# Recognizing a tryptophan and its neighbors on an ArsR/SmtB regulator

A tryptophan offers its broad indole ring to any partner approaching this site, a largely helical surface that also holds leucines, phenylalanines and scattered polar residues. The target is an ArsR/SmtB family metalloregulator, a transcription factor from Alteromonadales, and the binder is a 69-residue miniprotein. All structures and binding outcomes here are computed predictions, with no laboratory measurement behind them.

Target sequence: MEHNTPTLPQLFKALGDEIRLVALLLIVDQDEICVCELMTALDEDSQPKVSRHLAQLKKMGILQDRKHKQWVFYSISPRCPNWLSDLLKAQLLIQSDFLQPFKTKLLAMGERPQRTENCCI

Starting binder: NNHPPSTPEEAVADILRELRKYPGVTVDMLRRYRDRYREYAEALKGTREGRVAAILYDIAAALLEAALQ

Predicted complex (target, then binder):
Amino acid sequence: MEHNTPTLPQLFKALGDEIRLVALLLIVDQDEICVCELMTALDEDSQPKVSRHLAQLKKMGILQDRKHKQWVFYSISPRCPNWLSDLLKAQLLIQSDFLQPFKTKLLAMGERPQRTENCCI
Amino acid sequence: NNHPPSTPEEAVADILRELRKYPGVTVDMLRRYRDRYREYAEALKGTREGRVAAILYDIAAALLEAALQ
């Protein structure tokens, strides 16, 4: 009764995109992120593009979402295999230099709840 | 909550246990991914795509090391 673990090709396909890789690392770092926070961190103007990438990760069972007021927050799914979440936590530590520009843009938005109130949609 | 926050030793054991459940995952496949992303990272050095490739190389190398233990 184990979970739908991604195949190795599926794993590398999921991680082989900057938007998805940054999203996963920021979510592990921040516990959750909303779409507009991620758009700001990535300097990405297309909400449908960011939302499509997050939806792919949700469909794979890696992410879950929750709604709060007008915001949708993504977090690591409890159905995500422990080895994958542990791998992402390890990569968060190793790849701090890679992540730093995205975190800088995110933190420049301010702290919650203020930054999410100004965000979207 | 039910995701055990692992020590490094528990994380390695979890990875090894999961890899062994999927006999389609082989050391040879992991070597091919490692080599592929090493080549991509070098060819695309200095670009955003090259940095992503370097991260995938690190991941493939870590999985390979776990599989060889």

Each design makes swaps in the baseline, the best binder so far, and is compared with it.

## Tyrosine 37 to tryptophan

Tyr37, in the binder's second helix, rests against target Phe12. Swapping in tryptophan is predicted to be severely damaging. The new ring only grazes Phe12 and Gly16, and binder Ile15 loses target Trp83, suggesting that the extra bulk spoils the fit.

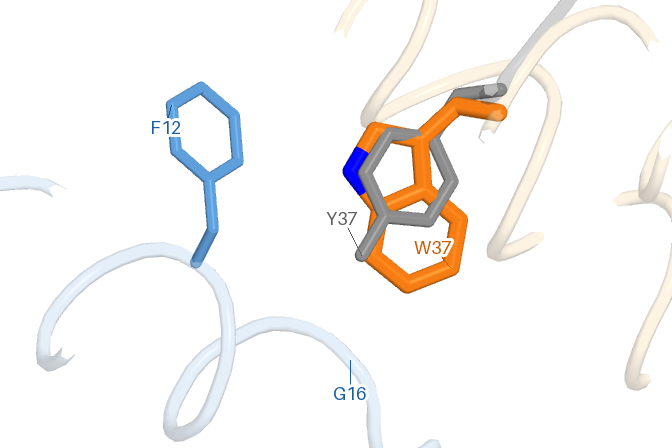
Tyrosine 37 to tryptophan beside target Phe12 and Gly16, with the old side chain gray, the new one orange and target residues blue. These views use one predicted model apiece and draw its polar contacts as dashes; the text counts only contacts that most of the models share.

## Tyrosine 22 to glutamine

The binder's loop residue Tyr22 lies against target Thr5 and hydrogen-bonds to it. With glutamine, predicted binding is improved, and this design becomes the baseline. Gln22 still touches Thr5 but bonds to the backbone of Pro6, while binder Val25 loses target Leu8. A slimmer, flexible polar side chain may suit this stretch better.

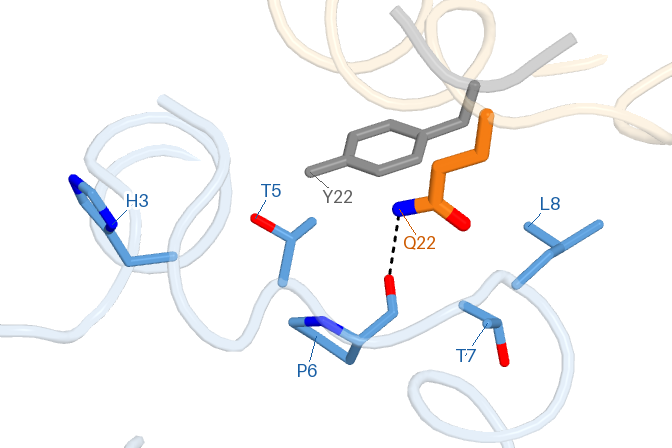
Tyrosine 22 to glutamine, near target Thr5, Pro6, Thr7 and Leu8.

## Valine 52 to leucine

In the binder's third helix, Val52 sits against target Gly16, Glu18 and Leu21. Leucine is predicted to destabilize the complex greatly. It touches Asp17 in place of Glu18, and binder Arg48 also stops packing against that glutamate. Leucine branches farther from the backbone than valine, which probably puts its bulk in the wrong place.

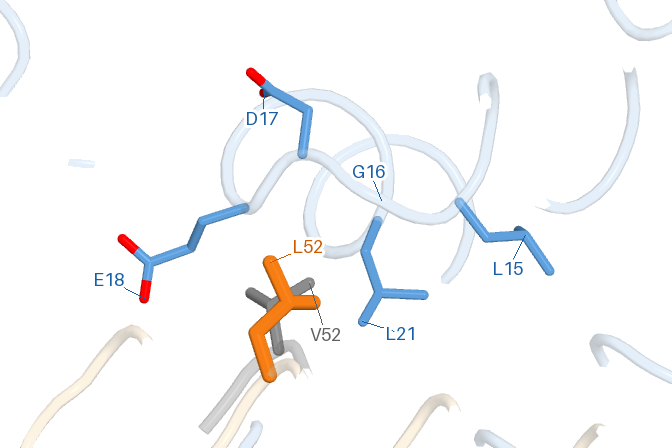
Valine 52 to leucine, facing target Gly16, Asp17, Glu18 and Leu21.

## Glutamine 22 to asparagine and aspartate 58 to valine

Binder Gln22 contacts target Thr5 and the Pro6 backbone, while Asp58, in the third helix, only brushes target Gln95. Together the swaps are predicted to be harmful. The shorter Asn22 finds no lasting contact, and Val58 merely skims Gln91, Ile94 and Gln95. Either swap could be responsible.

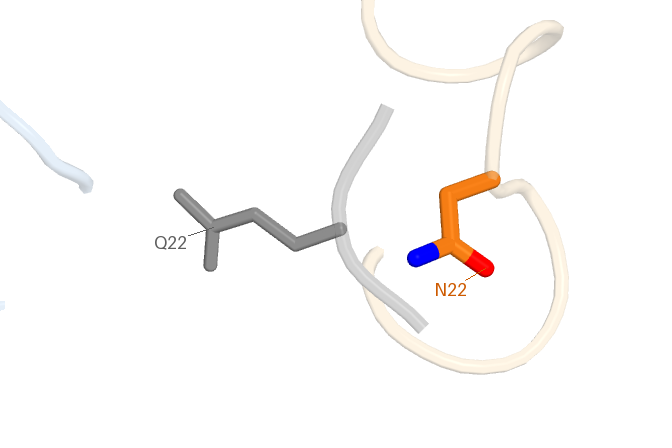
Glutamine 22 to asparagine, with the old binder laid onto the new pose and no target residue near enough to draw.

## Glutamine 22 to alanine

Gln22, the binder's link to target Thr5 and Pro6, is now trimmed to a methyl group. Predicted binding is reduced. Ala22 touches Thr5 but has no side-chain hydrogen bond to offer, and binder Met29 loses target Leu8. Alanine may be too small and nonpolar to steady this loop.

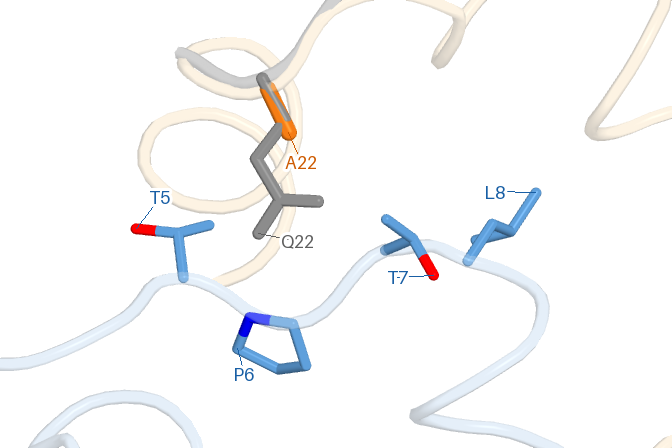
Glutamine 22 to alanine, alongside target residues Thr5 to Leu8.

## Glutamate 18 to aspartate

The binder's own Glu18, in its first helix, leans on target Trp83. Shortening it is predicted to be damaging. Asp18 still meets Trp83, and binder Leu56 even gains target Gly16, so the contacts leave the loss unexplained.

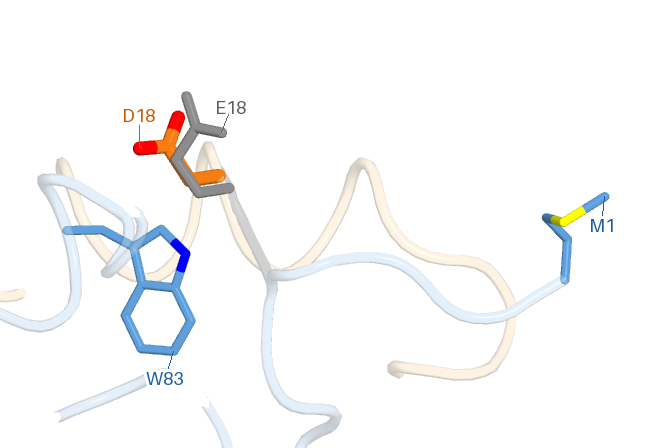
Glutamate 18 to aspartate, near target Met1 and Trp83.

## Arginine 51 to alanine

Arg51, in the binder's third helix, lies on target Phe98. Alanine is predicted to destabilize the complex. The Phe98 contact survives, so the cause is uncertain, although a methyl group offers the ring less surface and carries no charge.

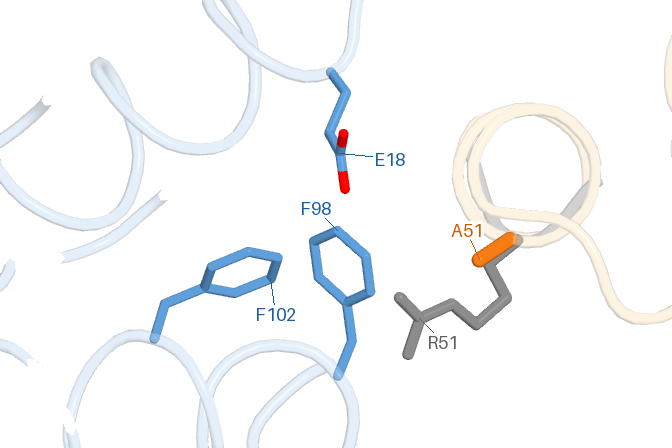
Arginine 51 to alanine, with target Glu18, Phe98 and Phe102.

## Glutamate 18 to glutamine

This swap removes the charge from binder Glu18, the neighbor of target Trp83, while preserving its length. It is predicted to be tolerated, with essentially no change, and the baseline keeps glutamate. Gln18 makes the same contact, implying that the negative charge is dispensable.

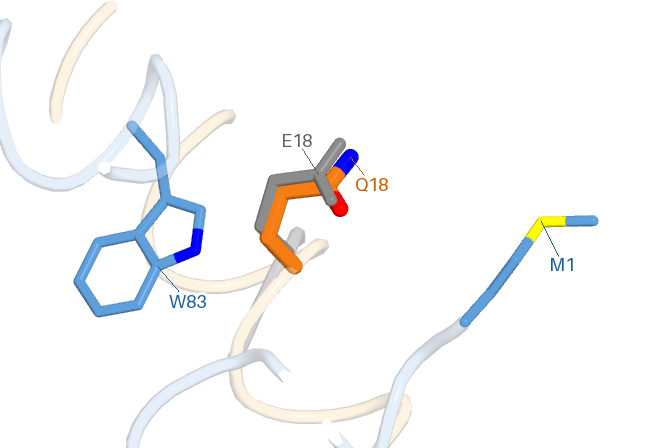
Glutamate 18 to glutamine, beside target Met1 and Trp83.

## Tyrosine 37 to proline

Proline replaces the binder ring that rests on target Phe12. The swap is predicted to be very harmful. No reliable bound arrangement emerges, so new contacts cannot be assigned. Proline lacks both an aromatic ring and the backbone NH that a helix uses, and either loss could matter.

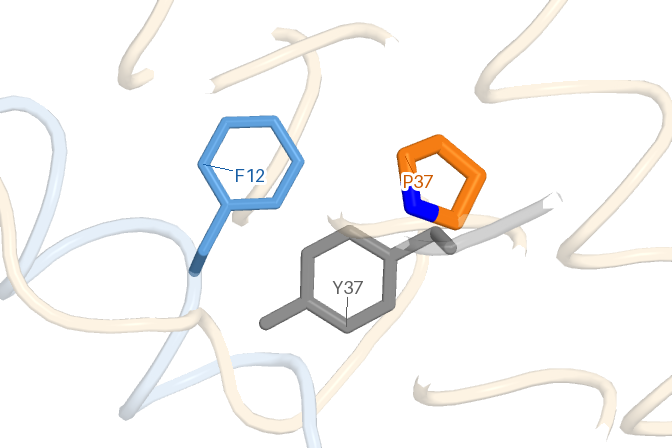
Tyrosine 37 to proline near target Phe12, with the variant laid onto the earlier design's pose.

## Glutamate 18 to arginine

Here the charge of binder Glu18, next to target Trp83, is reversed. Predicted binding is reduced. Arg18 touches Asn82 as well as Trp83 but forms no salt bridge, so its charge may go uncompensated. Extra reach alone does not appear to help.

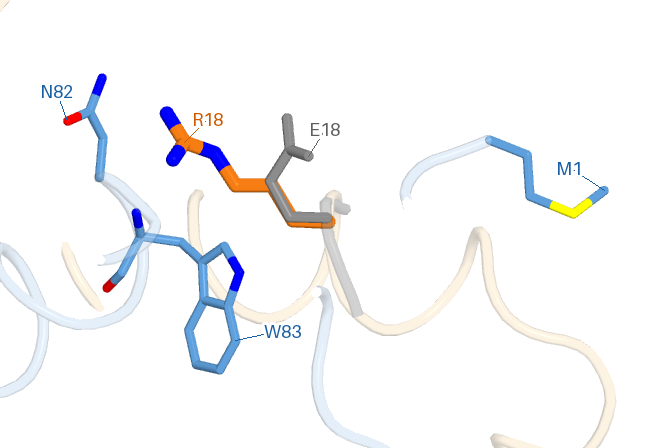
Glutamate 18 to arginine, near target Asn82 and Trp83.

## Glutamate 18 to tryptophan

An indole replaces the acidic side chain of binder Glu18 against target Trp83. This is predicted to be advantageous, and the design becomes the baseline. Trp18 spans target Leu8, Leu11, Pro81 and Trp83, probably burying nonpolar surface that glutamate cannot cover.

The binder also shifts. Its His3 now touches target Asn82 and hydrogen-bonds to Ser85 and Asp86, while its Ile15, Leu19 and Tyr33 give up some packing.

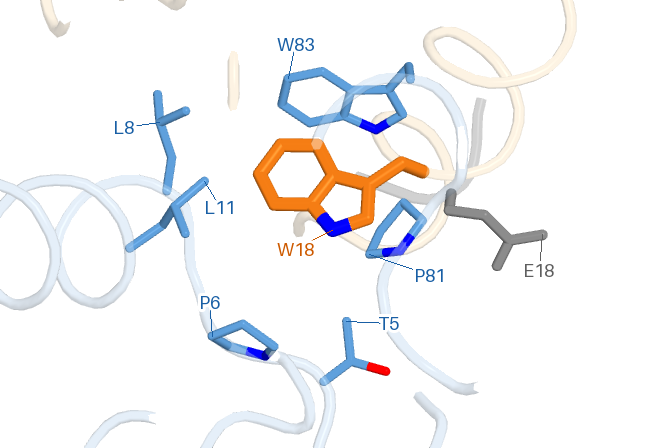
Glutamate 18 to tryptophan among target Leu8, Leu11, Pro81 and Trp83, with the old binder laid onto the new pose.

## Tryptophan 18 to tyrosine

Binder Trp18, which covers target Leu8, Leu11, Pro81 and Trp83, becomes a smaller aromatic residue. Predicted binding is sharply reduced. Tyr18 retains only Trp83, and the binder moves, losing contacts made by His3 and Ser6 and bringing its Asp14 near the like-charged target Asp86. A single ring seems unable to span the patch.

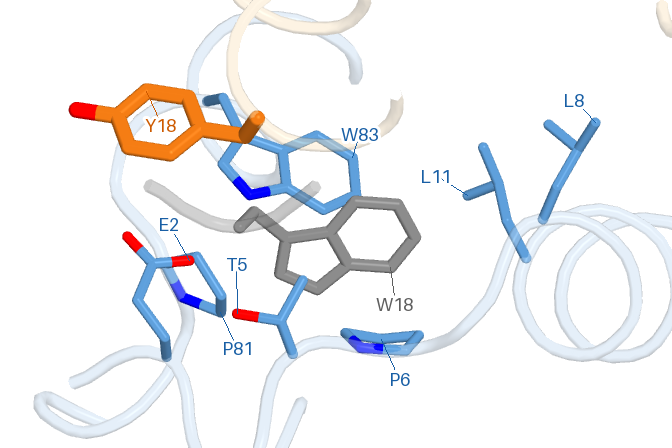
Tryptophan 18 to tyrosine, amid target Leu8, Leu11, Pro81 and Trp83.

## Glutamine 22 to threonine

In the current baseline, binder Gln22 touches target Thr7 and hydrogen-bonds to the backbone of Pro6 and Leu8. With threonine, predicted binding is about unchanged, and glutamine stays. Thr22 keeps only the Thr7 contact, so those hydrogen bonds appear inessential in this pose.

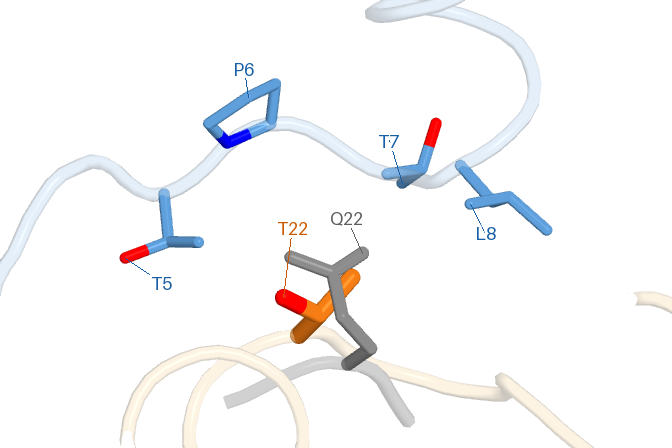
Glutamine 22 to threonine, next to target Pro6, Thr7 and Leu8.

## Methionine 29 to threonine and valine 52 to isoleucine

Met29, in the binder's second helix, contacts target Leu8 and Pro9, while Val52 meets Gly16, Glu18 and Leu21. The pair of swaps is predicted to stabilize the complex, and both enter the baseline. Thr29 scarcely reaches Leu8, and Ile52 keeps valine's partners. Binder Ala62 gains target Leu87, while His3 loses its bond to Ser85. This design alone cannot divide the credit.

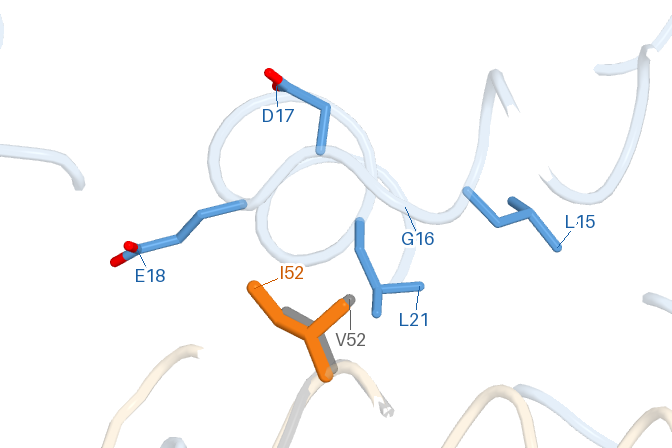
Valine 52 to isoleucine, against target Gly16, Glu18 and Leu21.

## Isoleucine 52 to valine

Binder Ile52, lying against target Gly16, Glu18 and Leu21, reverts while Thr29 remains. The swap is predicted to be strongly damaging. Val52 loses Gly16 and the binder shifts, breaking the bonds from its His3 and Ser6 to target Asp86.

Isoleucine therefore matters, at least alongside Thr29. It keeps valine's branch near the backbone and adds a carbon, plausibly filling the space in a way leucine cannot.

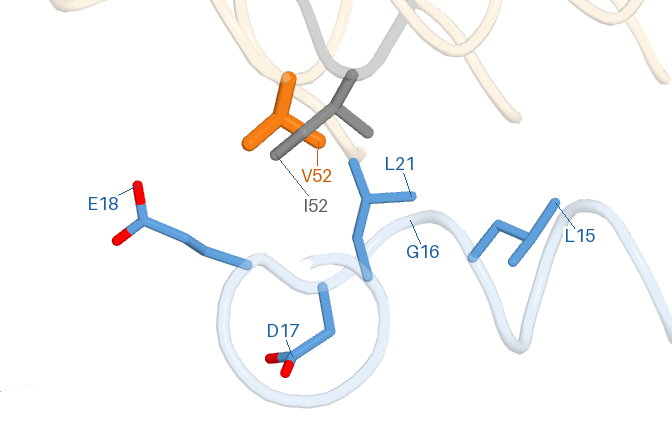
Isoleucine 52 to valine, opposite target Gly16, Glu18 and Leu21.

## Tryptophan 18 to tyrosine and leucine 63 to glutamine

Binder Trp18 covers the patch around target Trp83, and Leu63, in the third helix, contacts Phe12 and Trp83. The combination is predicted to be harmful. In a shifted pose, Tyr18 has no stable partner, Gln63 trades Phe12 for Leu8, and the bonds to target Asp86 disappear. Tyrosine's earlier result makes it a likely contributor, but the effect of Gln63 is not isolated.

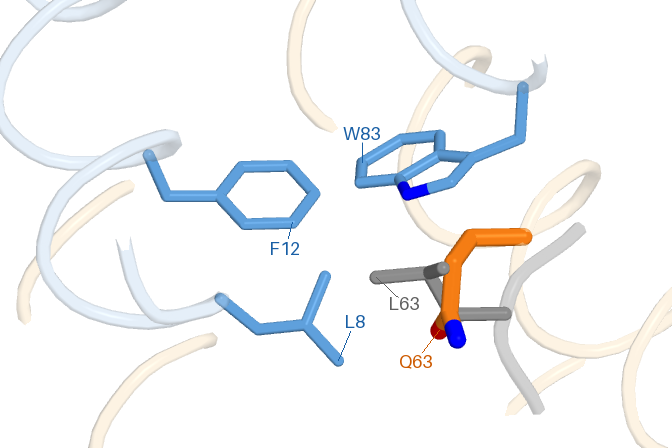
Leucine 63 to glutamine, near target Leu8, Phe12 and Trp83.

## The resulting binder

The best design carries Trp18, Gln22, Thr29 and Ile52. Its predicted binding is greatly improved over the start, and its interface is modelled with confidence.

Final binder: NNHPPSTPEEAVADILRWLRKQPGVTVDTLRRYRDRYREYAEALKGTREGRIAAILYDIAAALLEAALQ

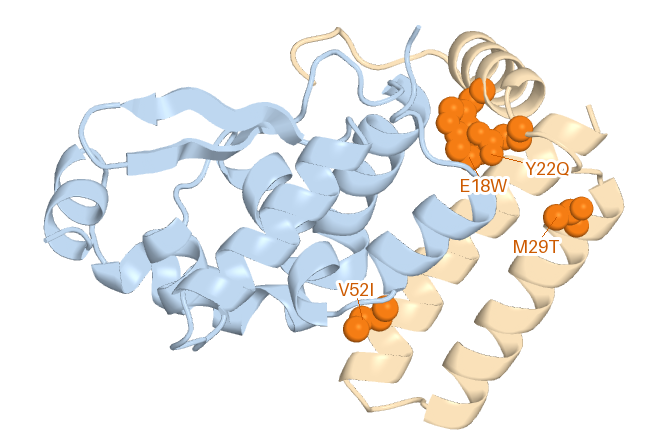
The whole final complex, with the target pale blue, the binder pale orange and side chains that differ from the start as orange spheres.

## What this target wants

The predictions favor closely fitted nonpolar side chains. Binder position 18 wants tryptophan to span target Leu8, Leu11, Pro81 and Trp83. Position 52 wants isoleucine against target Gly16, Glu18 and Leu21. Position 37 does best with tyrosine on target Phe12, which binder Tyr33, Leu56, Ile59, Ala60 and Leu63 also surround.

Polar groups complete the modelled interface. Position 22 suits glutamine or threonine. Position 51 favors arginine over alanine, and in the final design it lies on target Phe98, hydrogen-bonds to Gln95 and pairs with Asp97. Binder Arg48 forms a salt bridge with target Glu18, and binder His3 and Ser6 bond to target Asp86, though none of these three is swapped directly.

The predictions argue against tryptophan or proline at binder position 37, leucine at 52, alanine at 22 or 51, and aspartate, arginine or tyrosine at 18. Even a chemically similar swap can be costly when its shape does not fit.